# Tuning a helical minibinder against flagellin

The starting design is a 77-residue minibinder of four helices, modelled against flagellin, the building block of the bacterial flagellar filament. All structures and binding effects described here are computed, and only experiments could confirm them.

Target sequence: MSGNEQIVNAYFEPADNIPIELDQNKTQDKIKFGVEARICAVSVSHGNNDYVIVSLKKPEDTRPFWKAKFESGLNGQIFIQPIPKNGLTELEVSIEPKEGTQIADSVIVNISYI

Starting binder: SFPRRVMSKLFGVVKGYSLELQRDYARLFKRFREGELTLEQSLKELRKDFRKHGASVEELDKEIKATKARVERELAQ

In silico complex, binder last:
């Protein structure tokens, strides 16, 4: 029995991706998935001197369902249990600078969804 | 749709490359999403971007072929 194929495919699954560019002049964007979707990964690439805060929110909600700091470089979060639990058809992605700093360069946010 | 799915999945490849290439891809994806470019026009631009940043177009073409095949299978179920 080969019941233990230990390759956890969550990180390599053929998820669809939507990369977006955000910056100081456009700190928010809305993604329409066209279907009910759940997010399985976020990756963030930027070269700013300080971390950038990335928030994920349903447009109809008042608060994001996920928020995290991203240091310069390419960084990401994989959601083994994709979020939000009940899915969404539209996603609002926002960035904020570290308090007292500016976002001087583009922030590339990629949303991977299923 | 096939074109959207191919472009969406190709970022899985592009994110393994430089920030500059990822930024160019995000801008390209926006033009594609807004209807300015067809899939094939977008792939032509992506090859130009790969050359511009010294990335292998030969490897990109292998990934494009594989991605198209995968999307075809997924849409056929």
């Amino acid at each position: 029995m080969s019941g233990n194929e230990q390759i956890v495919n969550a990180y390599f699954e053929p998820a669809d991706n939507i990369p977006i560019e955000l910056d100081q002049n456009k700190t928010q964007d809305k993604i329409k998935f066209g279907v009910e979707a759940r997010i399985c990964a976020v990756s963030v690439s930027h070269g700013n001197n300080d971390y950038v805060i990335v928030s994920l929110k349903k447009p109809e909600d008042t608060r994001p369902f996920w928020k995290a700091k991203f240091e310069s470089g390419l960084n990401g979060q994989i959601f083994i249990q994709p979020i939000p639990k009940n899915g969404l058809t539209e996603l609002e992605v926002s960035i904020e600078p570290k308090e007292g700093t500016q976002i001087a360069d583009s922030v590339i946010v990629n949303i991977s969804y299923i | 749709s096939f074109p959207r799915r191919v472009m969406s999945k190709l970022f899985g490849v592009v994110k393994g490359y430089s920030l500059e290439l990822q930024r160019d891809y995000a801008r390209l994806f926006k033009r594609f999403r807004e209807g300015e470019l067809t899939l094939e026009q977008s792939l032509k631009e992506l090859r130009k971007d790969f050359r511009k940043h010294g990335a292998s177009v030969e490897e990109l073409d292998k990934e494009i072929k594989a991605t198209k095949a995968r999307v075809e299978r997924e849409l056929a179920q």

The binder rests its first two helices on a surface of strands and loops. Helix 1 runs past the target's Pro14, Asp16 and Asn17. Helix 2 covers the target's stretch from Ile18 to Glu21 and also reaches Ser45, His46, Asp105 and Ile108.

Each trial makes one or two swaps in the best design so far, the incumbent, and is judged against it.

## Along the target's Asp16–Glu21 strand

Trial 1 is Ser8→Ala in helix 1. The serine lies against the target's Asp16 and hydrogen-bonds to Asn17 through both its backbone and its side chain. The variant is a poorer predicted binder, and the starting design stays. Alanine still touches both target residues and keeps the backbone bond, but it has no hydroxyl to offer Asn17's main chain. That missing bond is the likely cost.

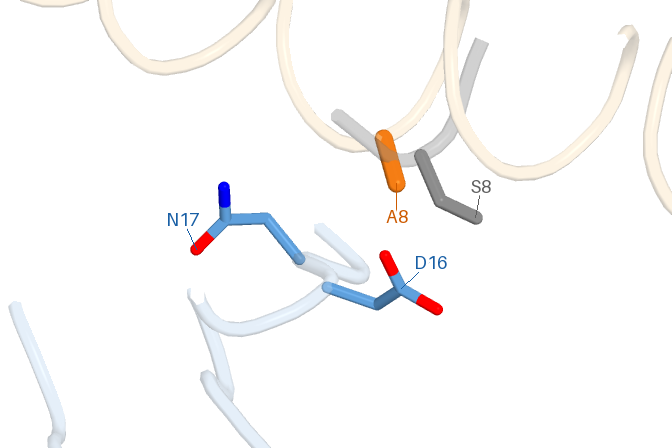
Ser8→Ala beside the target's Asp16 and Asn17, with the old side chain gray, the new one orange and target residues blue. Here and below, any dashes link polar atoms that lie close in one sampled model; the discussion ignores those that don't recur across predictions.

Trial 2 combines Arg23→Met and Phe29→Tyr in helix 2. The arginine lies along the target's Glu21 and Ile108 and forms a salt bridge with Asp105, while the phenylalanine covers Ile18 and Pro19. Predicted affinity falls sharply, and both swaps are dropped. The variant cannot be placed reliably on the target. Methionine gives up a charge and tyrosine adds a hydroxyl near nonpolar groups, so either could be responsible.

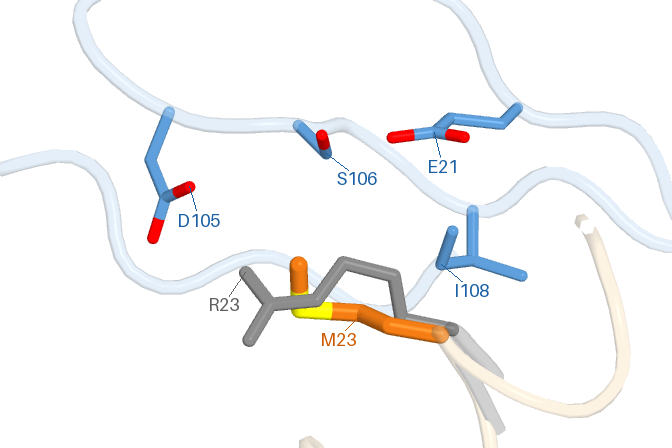
Arg23→Met, with the variant laid onto the earlier design's pose, near the target's Glu21, Asp105, Ser106 and Ile108.

Trial 3 makes Arg4→Asn in helix 1, where the arginine only brushes the target's Tyr113. Predicted binding is essentially unchanged, so the incumbent stands. Asparagine finds no lasting contact, which suggests that the original glancing one contributes little.

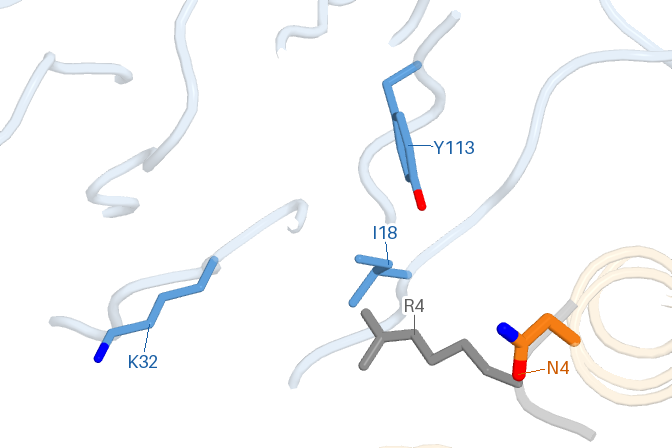
Arg4→Asn with the target's Ile18, Lys32 and Tyr113.

Trial 4 is Ala26→Phe. This helix 2 alanine sits directly against the target's Pro19 and Ile20. The swap is predicted to weaken binding greatly and is discarded. No dependable binding mode emerges. Where a methyl group already reaches the target, a phenyl ring probably has no room and pushes the helix away.

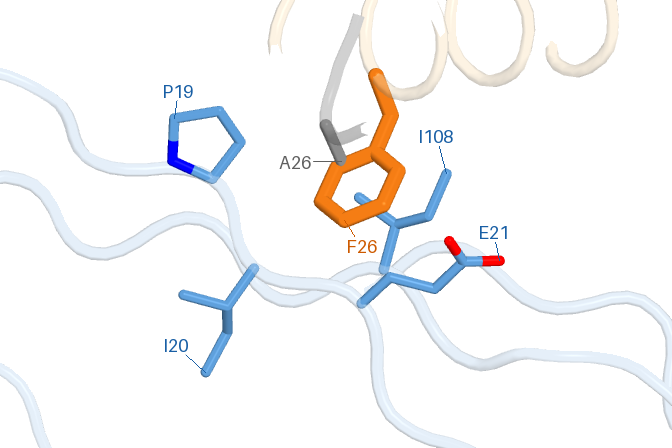
Ala26→Phe with the target's Pro19, Ile20, Glu21 and Ile108.

Trial 5 tries Arg27→Leu at the next position, where the arginine lies against the target's Glu21 and forms a salt bridge with it. The variant is expected to be a weaker binder and is not kept. Its placement becomes uncertain, plausibly because leucine offers nonpolar surface but nothing to pair with the carboxylate.

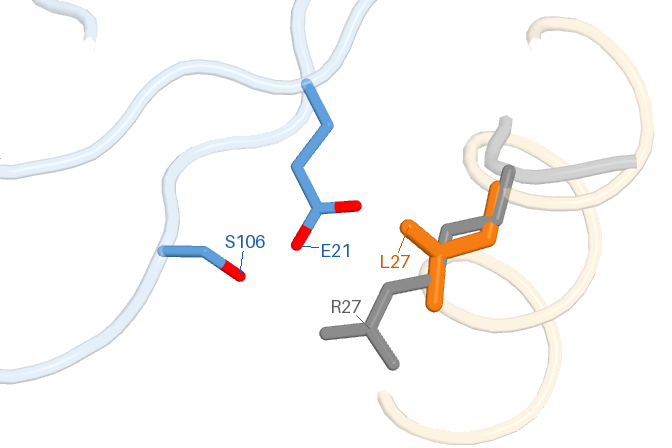
Arg27→Leu near the target's Glu21 and Ser106.

## Around the target's Ser45 and Asp105

Trial 6 introduces Lys15→Tyr in helix 1, replacing a side chain that grazes the target's Leu74. Predicted affinity holds about level, and the swap is not adopted. The tyrosine does settle against the target's Ser43 and Leu74, so added contact need not bring a predicted gain.

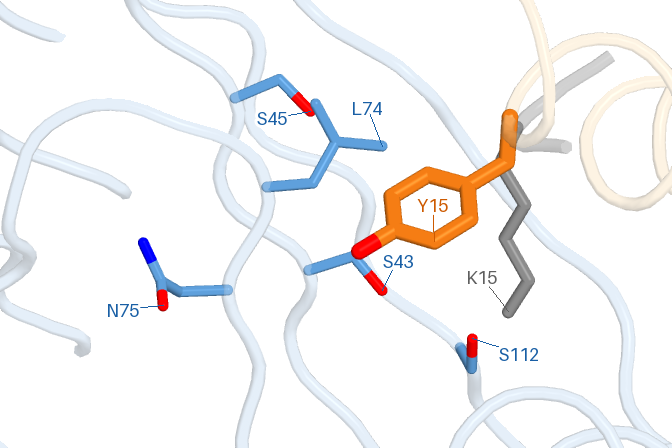
Lys15→Tyr among the target's Ser43, Ser45, Leu74, Asn75 and Ser112.

Trial 7 makes Arg23→His, replacing the residue that contacts the target's Glu21 and Ile108 and pairs with Asp105. This is expected to hurt, and arginine stays. The model gives no trustworthy arrangement of the complex. Histidine is shorter and mostly uncharged at neutral pH, so it probably cannot sustain the salt bridge.

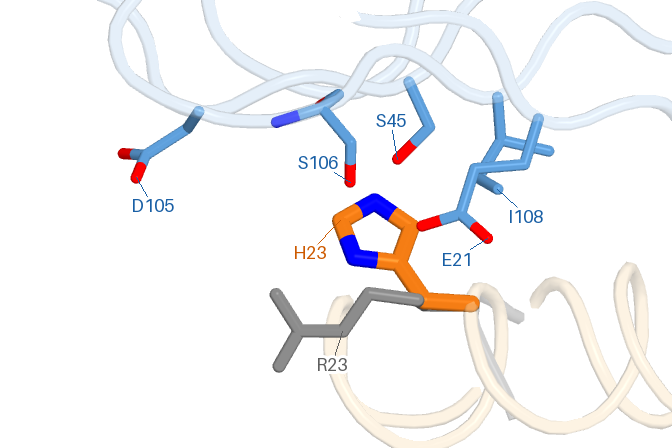
Arg23→His with the target's Glu21, Ser45, Asp105, Ser106 and Ile108.

Trial 8 replaces the same arginine, with the same partners, by the swap Arg23→Asn. The result is a much poorer predicted binder, which is set aside. Again the binder's position is unresolved. Asparagine can form hydrogen bonds, but it likely lacks the reach and charge needed for the target's Asp105, as well as the aliphatic stem to cover Ile108.

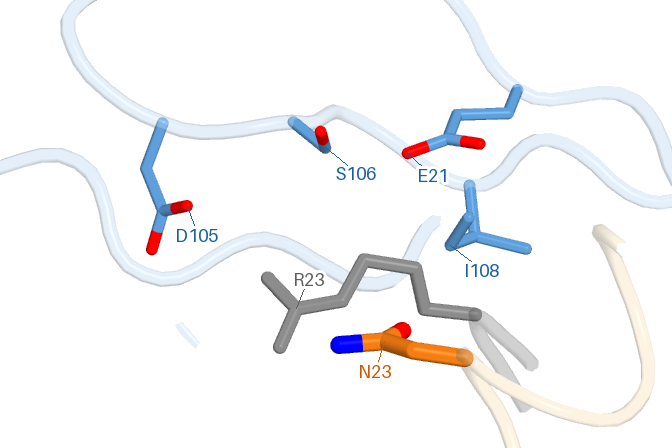
Arg23→Asn with the target's Glu21, Asp105, Ser106 and Ile108.

Trial 9 is Leu19→Gly in helix 2, where the leucine rests on the target's Ser45 and His46. Predicted affinity falls, so leucine is retained. The variant has no well-defined docking position. Glycine removes the contacting side chain and also makes helices less stable, and both effects may contribute.

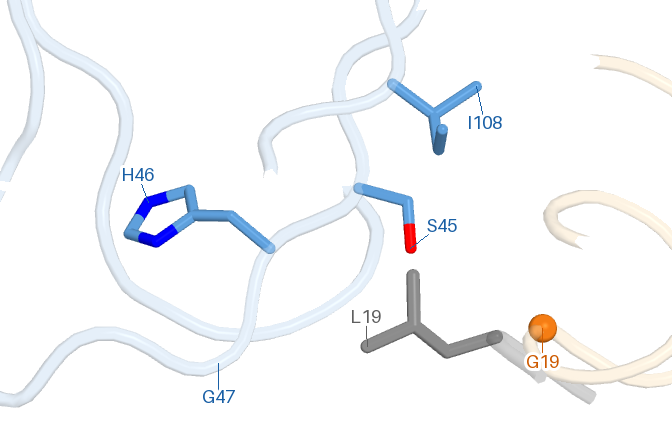
Leu19→Gly near the target's Ser45, His46, Gly47 and Ile108.

## The face over the target's Asn17, Pro19 and Glu21

Trial 10 pairs Phe11→Lys with Phe29→His. The binder's Phe11 touches the target's Asn17, Pro19 and Asn110, and its Phe29 touches Ile18 and Pro19. Together the swaps are predicted to weaken binding severely, and neither is kept. The complex cannot be modelled with confidence. Making both rings' positions more polar probably strips the nonpolar cover from Pro19, though the share of each swap is unknown.

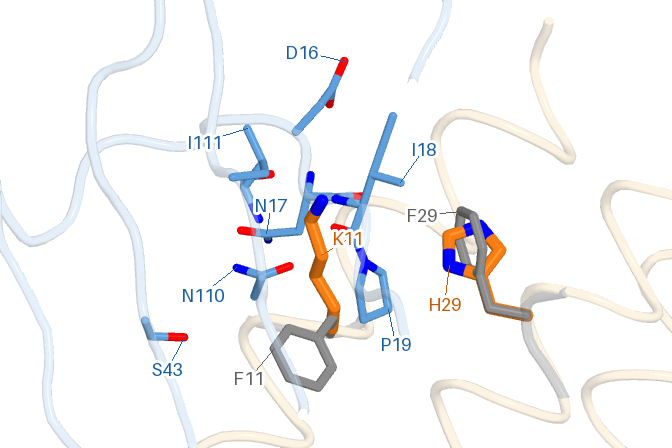
Phe11→Lys and Phe29→His, laid onto the earlier design's pose, around the target's Asn17, Ile18, Pro19 and Asn110.

Trial 11 makes Gly12→Met in helix 1, where the glycine has only marginal contact with the target's Asn17. Predicted affinity rises, and this variant becomes the incumbent. In this model methionine also just skims Asn17, and the binder's Ser8 no longer lies against the target's Asp16, so contacts do not explain the gain. One possibility is that methionine, a much better helix former than glycine, steadies helix 1.

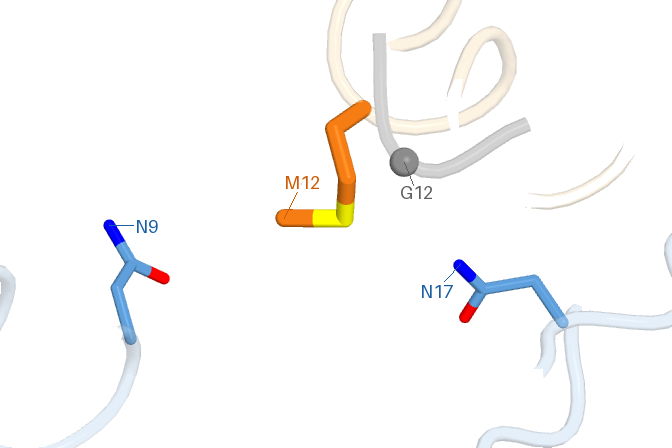
Gly12→Met with the target's Asn9 and Asn17.

Trial 12 applies Arg27→Glu to the Met12 design, replacing the salt-bridge partner of the target's Glu21. The variant is expected to be a far weaker binder and is dropped. The new glutamate holds no consistent contact with the target. Leucine here merely removed the positive charge, whereas glutamate reverses it, and repulsion from Glu21 would account for the heavier predicted loss.

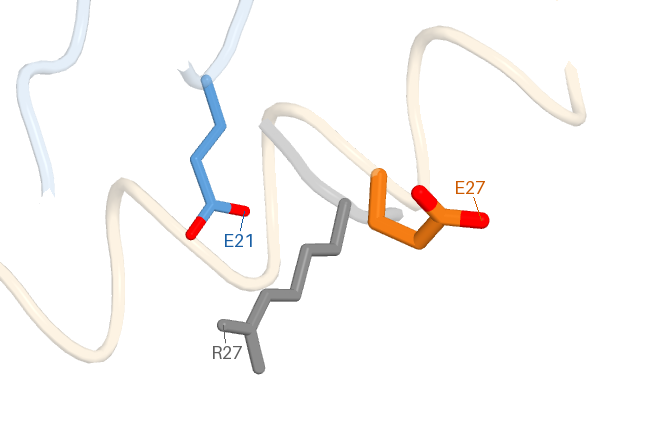
Arg27→Glu with the target's Glu21.

## Helix 2 and the scaffold behind it

Trial 13 is Arg23→Lys. In the incumbent, the arginine touches the target's Glu21, Ser106 and Ile108, hydrogen-bonds to Ser106 and pairs with Asp105. The lysine variant is a better predicted binder and takes over, carrying Met12 with it.

Lysine preserves the salt bridge and still lies against Ser106 and Ile108. The Glu21 contact and the Ser106 hydrogen bond disappear, as does a contact between the binder's Gln22 and the target's Ile108. Considered with methionine, histidine and asparagine, this points to a need for a long, positively charged side chain. Why lysine surpasses arginine is not evident from the contacts.

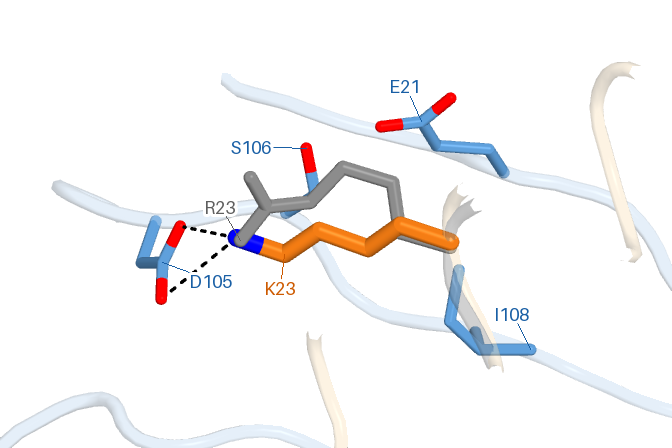
Arg23→Lys with the target's Glu21, Asp105, Ser106 and Ile108.

Trial 14 combines Ser8→Ala and Leu19→Lys. The serine hydrogen-bonds to the target's Asn17, and the leucine covers Ser45 and His46. Predicted affinity drops steeply, leaving the incumbent in place. No reliable bound arrangement is found. Ser8→Ala alone cost less in trial 1, which hints that a charge suits position 19 poorly. That trial used a different incumbent, however, so the effects cannot be cleanly separated.

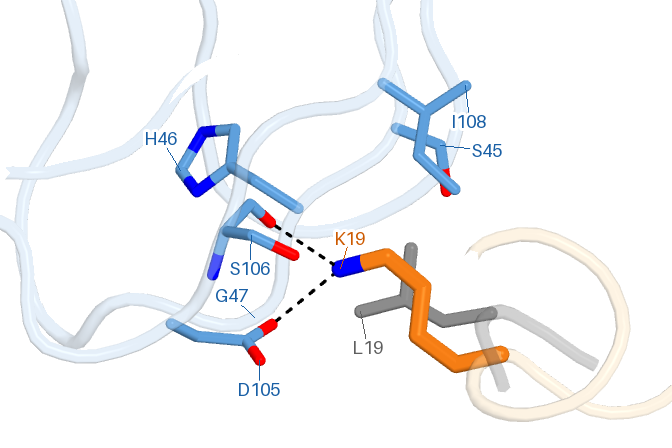
Leu19→Lys near the target's Ser45, His46, Gly47, Asp105, Ser106 and Ile108.

Trial 15 makes Leu46→Val in the binder's helix 3 and Glu63→Asn in its helix 4. Neither original residue has a persistent contact with the target. The pair is expected to help, and both swaps join Met12 and Lys23 in the new incumbent. The replacements also stay clear of the target, but the binder's Gln22 regains its contact with the target's Ile108. A subtle shift in the helical bundle could be the cause, although neither swap can be credited alone.

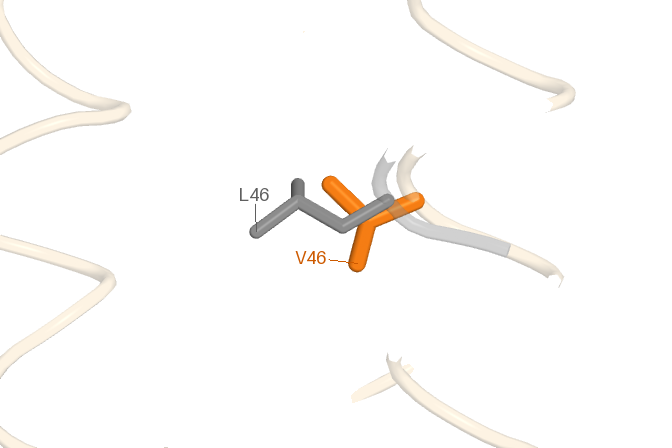
Leu46→Val, with no target residue close enough to be drawn.

Trial 16 is Tyr25→His in helix 2, where the tyrosine ring lies against the target's Pro19. The swap is predicted to weaken binding and is not taken up. Histidine scarcely reaches the proline, the binder's Ala26 loses its own contact with that residue, and Gln22 parts from the target's Ile108. The larger ring seems to help seat this whole stretch of helix.

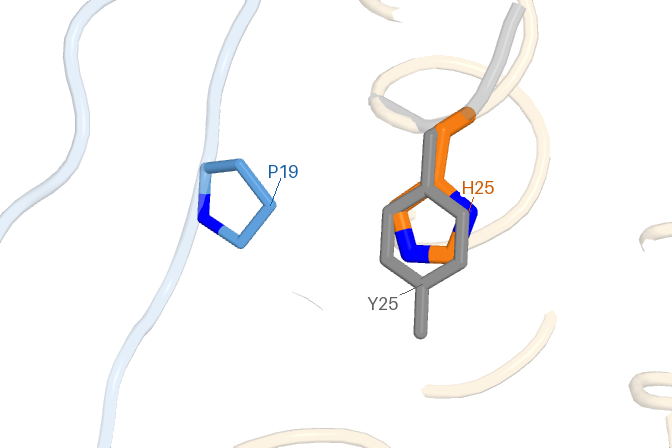
Tyr25→His with the target's Pro19.

## The resulting complex

The best design comes from trial 15 and carries Gly12→Met, Arg23→Lys, Leu46→Val and Glu63→Asn. It is a far better predicted binder than the start, and its interface is modelled with confidence.

Final binder: SFPRRVMSKLFMVVKGYSLELQKDYARLFKRFREGELTLEQSLKEVRKDFRKHGASVEELDKNIKATKARVERELAQ

In the model of this complex, the binder's Met12 rests against the target's Asn17. At the margins, the binder's Arg4 and Arg5 form salt bridges with the target's Asp16, and its Arg70 forms one with Glu13. The binder's Arg33 touches the target's Ile18 and hydrogen-bonds to the backbone of Lys32. The binder's Glu20 lies close to the target's Asp105, a potentially unfavorable pairing of like charges that remains untested.

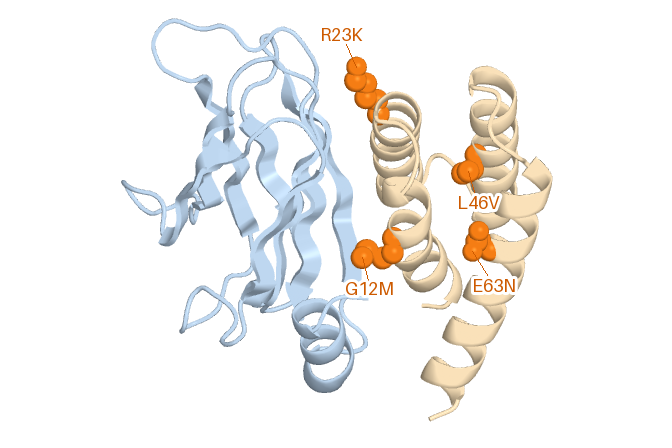
The whole final complex, with the target pale blue, the binder pale orange and the side chains that differ from the start as orange spheres.

## What this flagellin surface wants

The predictions favor a close, largely nonpolar fit around the target's Pro19. The binder supplies it with aromatic rings at positions 11, 25 and 29 and a small alanine at 26. The evidence is direct for Tyr25 and Ala26, while Phe11 and Phe29 were changed only in paired swaps.

Beside this patch, the models favor long, positive side chains facing the target's acids: lysine at binder position 23 for Asp105 and arginine at 27 for Glu21. They also favor a serine hydroxyl at 8 for the backbone of the target's Asn17, leucine at 19 over Ser45 and His46, and methionine over glycine at 12. Positions 4 and 15 tolerate the swaps tried, and changes away from the interface can still raise predicted affinity.

The predictions argue against bulk at binder position 26, short or neutral residues at 23, a neutral or especially an acidic residue at 27, glycine at 19, and more polar replacements for the rings around the target's Pro19.